Tuning a nanobody against a bacterial dipeptidase

The starting design was a 125-residue nanobody that sat with its CDR3 loop along an exposed strand of the target and its CDR2 loop resting alongside. The target was peptidase S51 dipeptidase E from Erysipelotrichales. All structures and binding effects described here were computed, not measured.

Target sequence: MNILLSSYDFHEEWAQDIIRPLLHQDMKVVVIPFSFDEKEVKTVDDYDQHYGVHGQHIPYILRPFHYYGIDDIEFVDYFRDDKETVQKKVMSADILFFTGGLPDQYFERLKQFELIPLIQKSSALIIGASAGAMIQFDHYHITPDDDYPEYHYQKGLGLVSGFEIEVHYCHSPVQDMGIQRVIEEKGLPTYTVANDGGILCYQDKLIPFGNAYLVNNSEDKEIFF

Starting nanobody: QVQLVESGGGVVQTGDSLMLSCTVSGHNFSTLDLGWFRQTPRKQREFVAAIMKDDGLTIYGNSVKGRFTVSRDNAKNMVYLRMNSLKPEDTAVYFCAVLLRPLGTINLAEDYDYWGQGTQVTVSS

Numbering runs sequentially along each chain, without an antibody scheme. The binder's Leu103, Gly104 and Ile106 made backbone hydrogen bonds with the target's Asp204 and Leu206. Around them, binder residues Asp33, Lys53 and Lys65 formed salt bridges with target residues Lys205, Asp204 and Asp17, respectively. Each mutant was built on the current lead, the best design up to that point, and compared with it.

The first mutant had lysine in place of Ile59 in CDR2. Our calculations indicated that this was neutral toward complex formation. Isoleucine had rested against the target's Ile18 and Ile207, whereas lysine hydrogen bonded to the backbone of target Pro208, which lost its contact with binder Asn107. The new bond may have offset the lost packing. The starting design remained the lead.

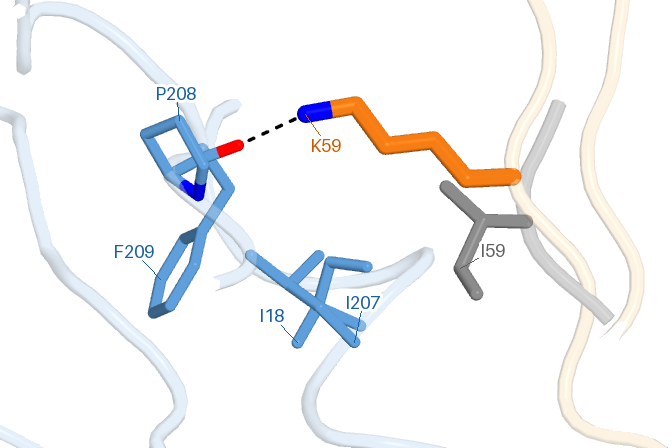
Lysine in place of Ile59 near target Ile18, Ile207 and Pro208, with the old side chain gray, the new one orange and target residues blue. Each close-up shows one of several predicted models, with close polar atoms joined by dashes; the text counts only contacts that most of the models share.

Next came threonine in place of Pro102 in CDR3; binding rose, per the model. Both residues only grazed the target's Asp204, so the contacts did not explain the gain, though removing proline's ring may have let the loop settle. This became the current lead.

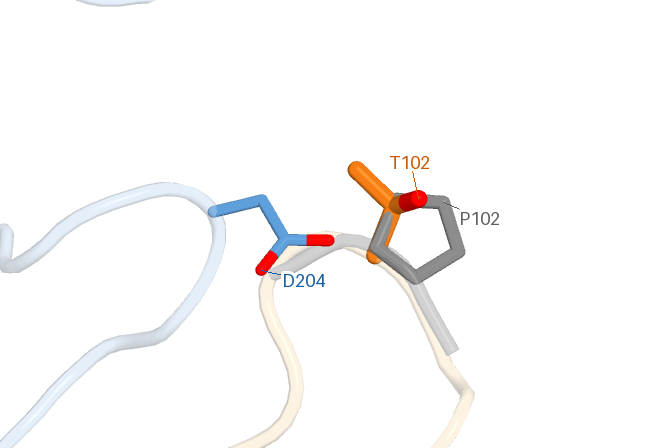
Threonine in place of Pro102, beside target Asp204.

With lysine in place of Arg101 and asparagine in place of Asp113, both in CDR3, predicted binding rose. Lysine, like arginine, merely brushed the target's Asp204 and Lys205, and position 113 had no lasting contact before or after. Neither mutation could be given the credit, and both were carried forward.

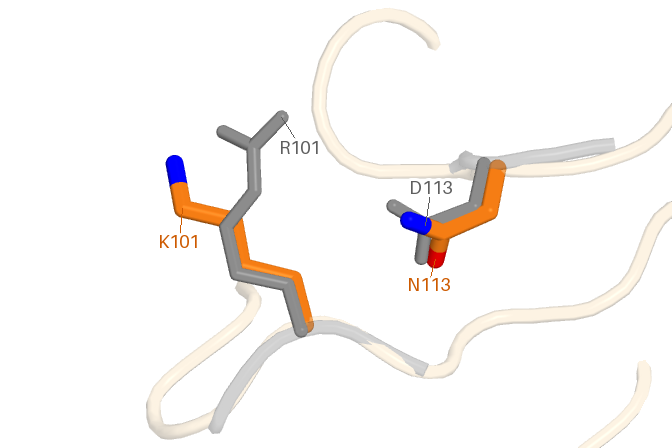
Lysine in place of Arg101 and asparagine in place of Asp113, with no target residue near enough to draw.

As the model saw it, arginine in place of Lys101 together with serine in place of Gly104 was a large loss for binding. The nanobody could no longer be placed reliably on the target. Earlier designs had accommodated arginine, so suspicion fell on serine, which added a side chain where glycine had bonded to the backbone of target Leu206. The lead was unchanged.

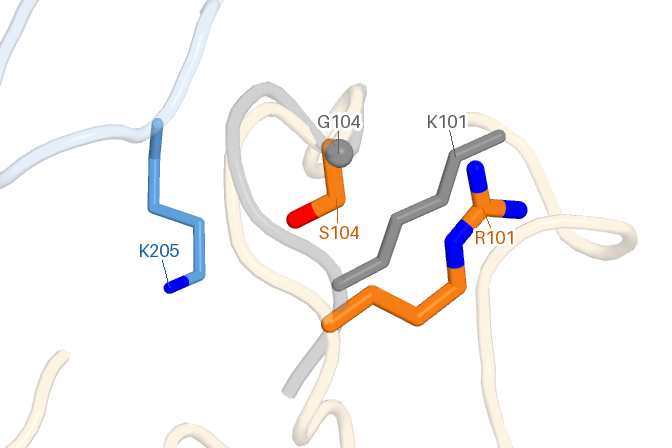
Serine in place of Gly104 and arginine in place of Lys101, with target Lys205.

With leucine in place of Asp55 in CDR2, the binder's predicted affinity stayed about where it was. Aspartate had hydrogen bonded to the target's Tyr202. Leucine leaned on that tyrosine and made a backbone hydrogen bond to it, but binder Leu57 lost its own contact there. This apparently even trade was not kept.

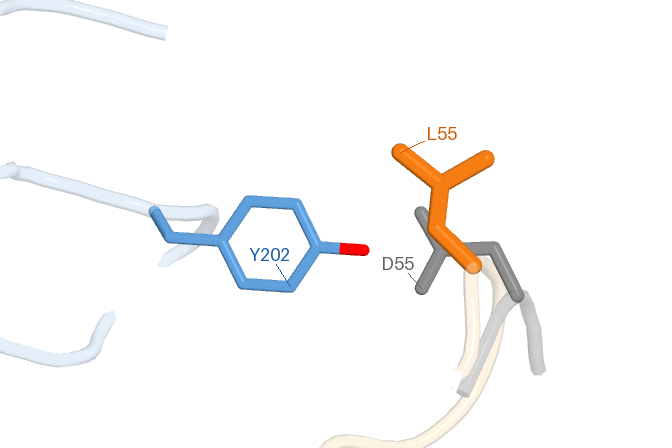
Leucine in place of Asp55, beside target Tyr202.

After tyrosine went in place of Leu99 and serine in place of Gly104, the computed affinity was far lower. These CDR3 positions had touched the target's Lys205 and Leu206, respectively, and no dependable binding arrangement remained. Serine was the common factor with the earlier collapse, suggesting too little room beside the strand, though tyrosine may have contributed. Both were dropped.

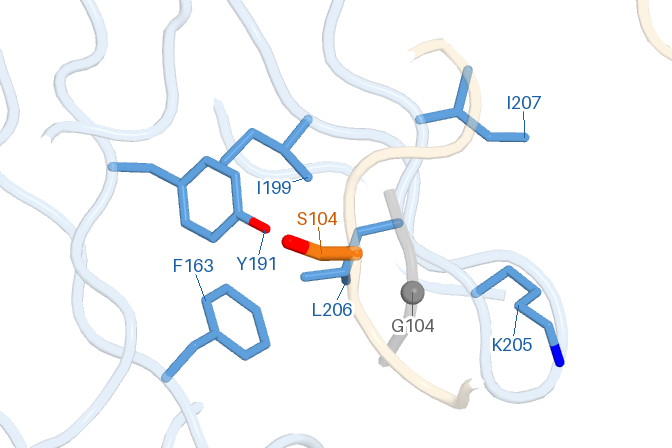
Serine in place of Gly104, overlaid on the earlier design's pose near target Tyr191, Lys205 and Leu206.

Our calculations indicated that leucine in place of Met52, with isoleucine in place of Thr105, strongly disfavored complex formation. In CDR2, leucine kept methionine's contact with target Tyr202 but not with Lys205. In CDR3, isoleucine lay against target Tyr191, Pro208 and Leu214 but lacked the hydroxyl for threonine's hydrogen bond to Tyr191. The binder also shifted, and its Lys53 lost a hydrogen bond to target Gln203. Either mutation could have been responsible, and neither was kept.

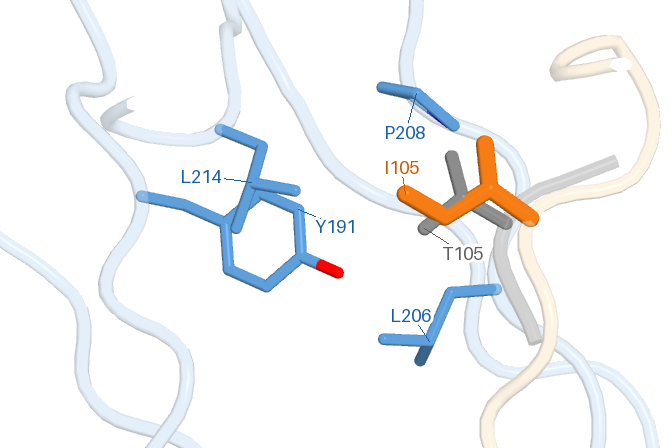
Isoleucine in place of Thr105, among target Tyr191, Pro208 and Leu214.

Another mutant tried arginine in place of Lys53 and isoleucine in place of Leu108; binding improved, according to the model. In CDR2, arginine preserved the hydrogen bond to target Gln203 and the salt bridge to Asp204. In CDR3, isoleucine met target Leu214 just as leucine had. The unchanged contacts offered no explanation, but the pair joined the current lead.

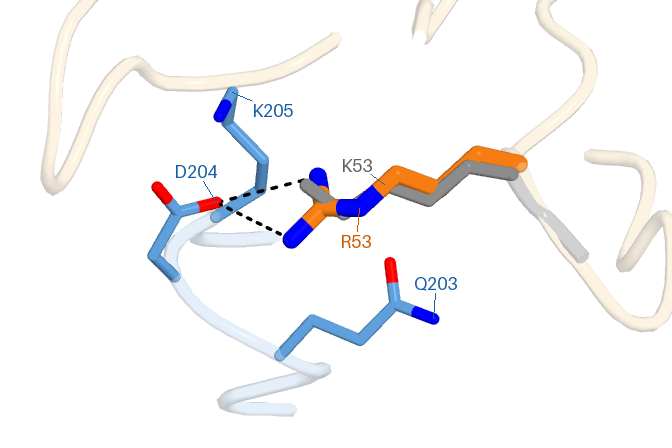
Arginine in place of Lys53, with target Gln203, Asp204 and Lys205.

With leucine in place of Asp55 on this newer lead, modelled binding stayed level. Leucine exchanged the hydrogen bond to target Tyr202 for nonpolar contact with it. Binder Met52 reached target Ile207, while other contacts slipped, including that of binder Ile59 with target Ile18. Aspartate stayed.

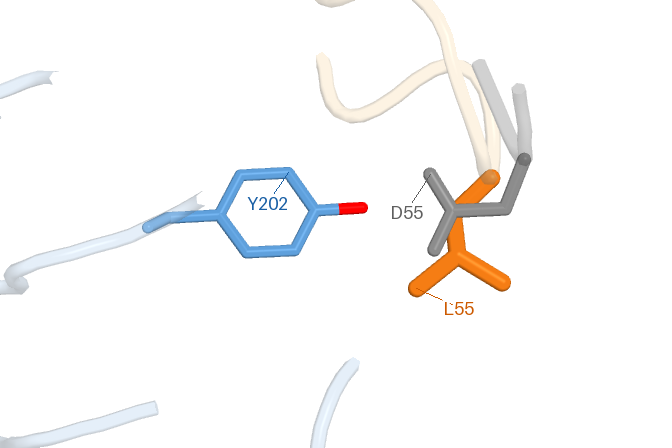
Leucine in place of Asp55, next to target Tyr202.

By the model's reckoning, asparagine in place of Leu103 plus tryptophan in place of Thr105 was a loss for binding. Asparagine held the backbone bond to target Asp204 but let go of Gly162. Tryptophan spread across target Phe163, Tyr191, Ile199, Leu206 and Pro208, yet the hydrogen bond to Tyr191 disappeared, as did the one from binder Arg53 to target Gln203. Broader packing perhaps could not repay those losses, and the pair was set aside.

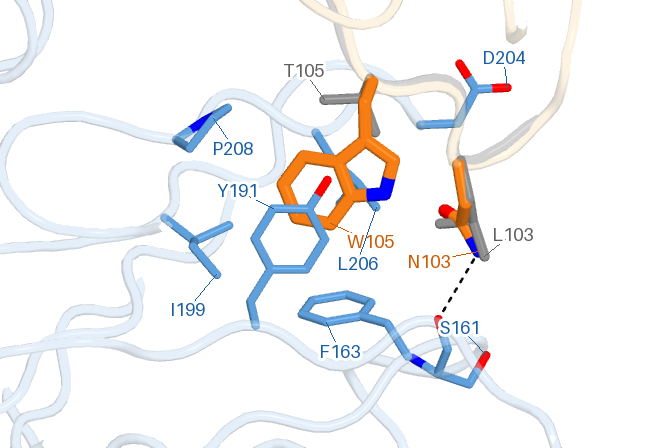
Tryptophan in place of Thr105 and asparagine in place of Leu103, near target Phe163, Tyr191, Asp204 and Leu206.

With tyrosine in place of Leu57 and leucine in place of Ile106, predicted affinity fell sharply. In CDR2, Leu57 had nestled against target Pro21 and Tyr202, while in CDR3, Ile106 had bonded to target Leu206 and touched Ile207. The mutant had no trustworthy placement. Added bulk or altered branching might have spoiled the fit, and the lead stood.

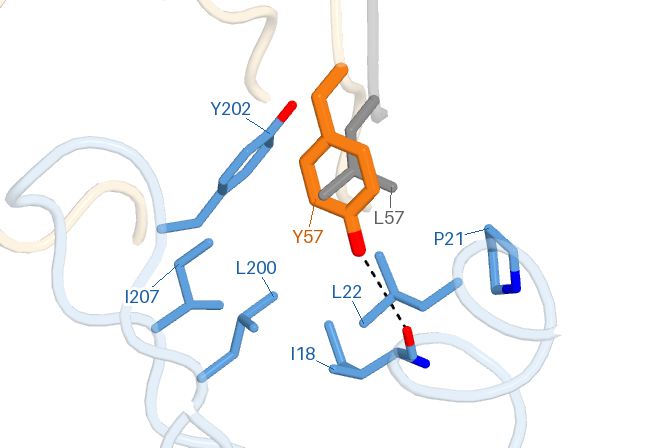
Tyrosine in place of Leu57, near target Pro21, Tyr202 and Ile207.

After isoleucine was put in place of Gly56 in CDR2, the computed affinity was higher. Glycine had made no consistent contact, and isoleucine only skimmed target Tyr202. However, binder Asp54 now hydrogen bonded to that tyrosine and lay against it, and binder Met52 reached target Ile207. A few contacts elsewhere faded, including binder Asn107 with target Pro208. The benefit may have come indirectly from reshaping the loop, and this mutant became the current lead.

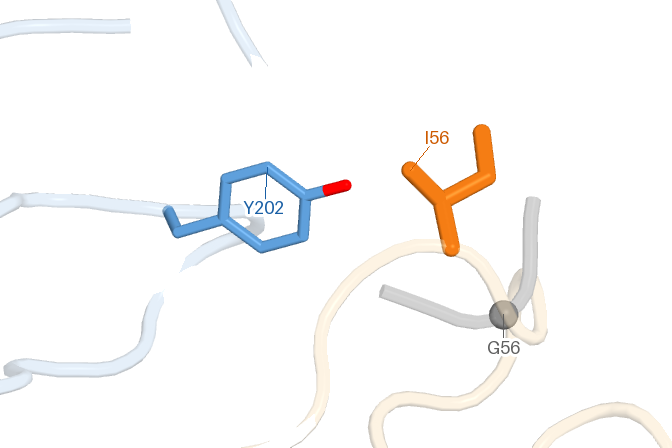
Isoleucine in place of Gly56, beside target Tyr202.

Our calculations indicated that valine in place of Ile106 made little difference to complex formation. The smaller side chain, branched like isoleucine, still touched target Ile207, and the backbone bond to Leu206 survived, which probably explained the tolerance. Isoleucine was retained.

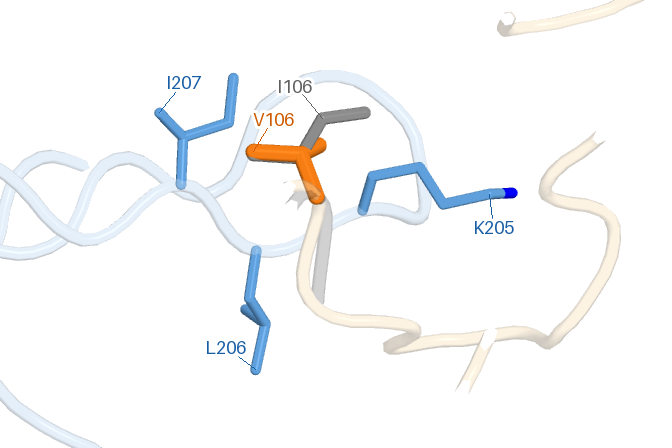
Valine in place of Ile106, along target Lys205, Leu206 and Ile207.

Then came serine in place of Arg53; binding held steady, per the model. Serine gave up the salt bridge to target Asp204 and scarcely reached Gln203, but it also removed a positive charge from beside target Lys205. Those effects may have cancelled. The lead kept arginine.

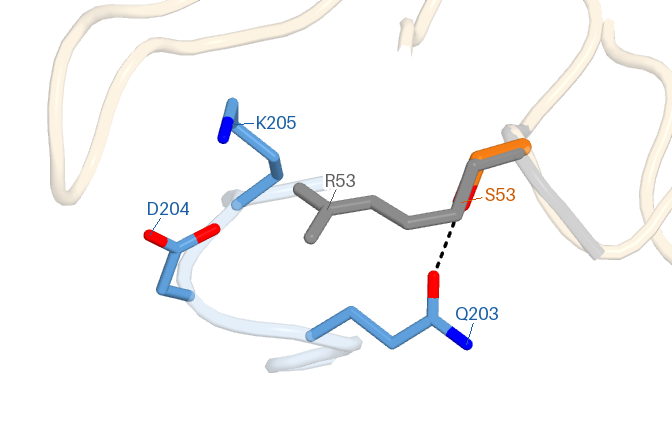
Serine in place of Arg53, with target Gln203, Asp204 and Lys205.

With threonine in place of Ile59 and proline in place of Asn107, predicted binding fell steeply. The original residues had touched target Ile207 and Phe225, respectively, and the mutant found no convincing position on the target. Proline may have distorted CDR3 beside its strand pairing, or threonine may have weakened a nonpolar contact. Neither was carried forward.

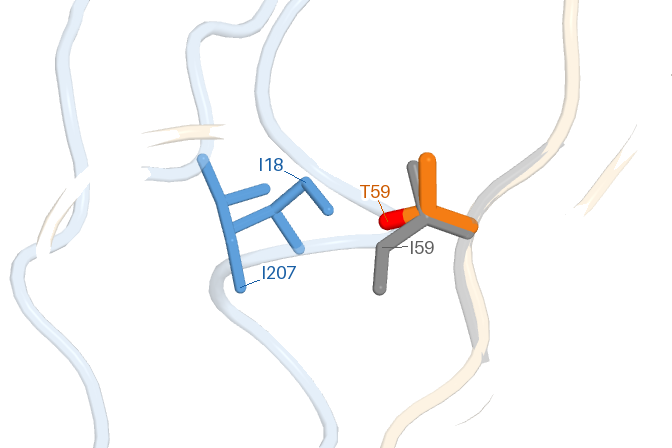
Threonine in place of Ile59, overlaid on the earlier design's pose near target Ile18 and Ile207.

As the model saw it, methionine in place of Leu103 was a non-event for binding. The backbone bond to target Asp204 persisted, while the side chain traded target Gly162 for Phe163, Asp204 and Leu206. Either nonpolar residue seemed to serve, and leucine stayed.

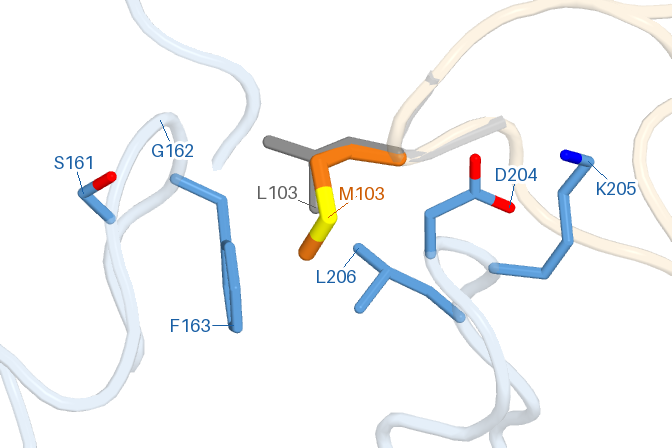
Methionine in place of Leu103, near target Gly162, Phe163, Asp204 and Leu206.

The best design overall carried Arg53, Ile56, Lys101, Thr102, Ile108 and Asn113. It had a confidently modelled interface and was predicted to bind far better than the start.

Final nanobody: QVQLVESGGGVVQTGDSLMLSCTVSGHNFSTLDLGWFRQTPRKQREFVAAIMRDDILTIYGNSVKGRFTVSRDNAKNMVYLRMNSLKPEDTAVYFCAVLLKTLGTINIAEDYNYWGQGTQVTVSS

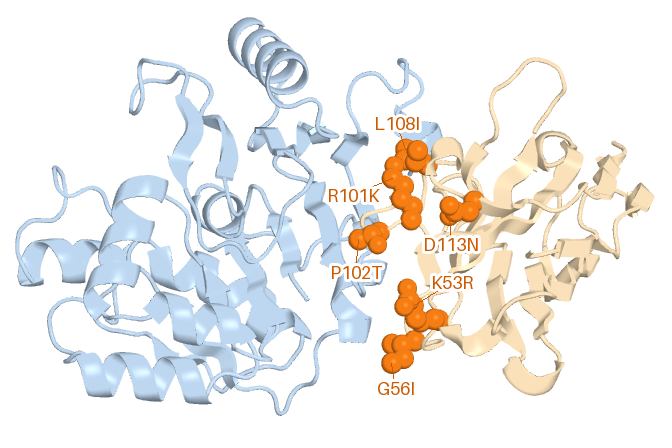
The whole final complex, with the target pale blue, the binder pale orange and side chains that differ from the start as orange spheres.

For this target, the predictions favored a binder whose backbone at positions 103, 104 and 106 paired with target Asp204 and Leu206. That meant glycine at 104, flanked by leucine or methionine at 103 and isoleucine or valine at 106, with threonine at 105 offering a hydroxyl to target Tyr191. In CDR2, they favored nonpolar Met52, Leu57 and Ile59 over target Tyr202 and Ile207, with Asp54 supplying hydrogen bonds, although lysine was tolerated at 59. Binder Asp33 and Lys65 kept their salt bridges, while the one from position 53 appeared dispensable.

The predicted gains came from mutations at the fringe of the interface, such as Ile56 and Thr102, and from conservative swaps made in pairs. The clearest thing to avoid was serine at 104. Replacing Thr105 with a larger nonpolar residue, or introducing Leu52, Tyr57, Leu106 or Pro107, also looked risky, though every one of these warnings came from a double mutant.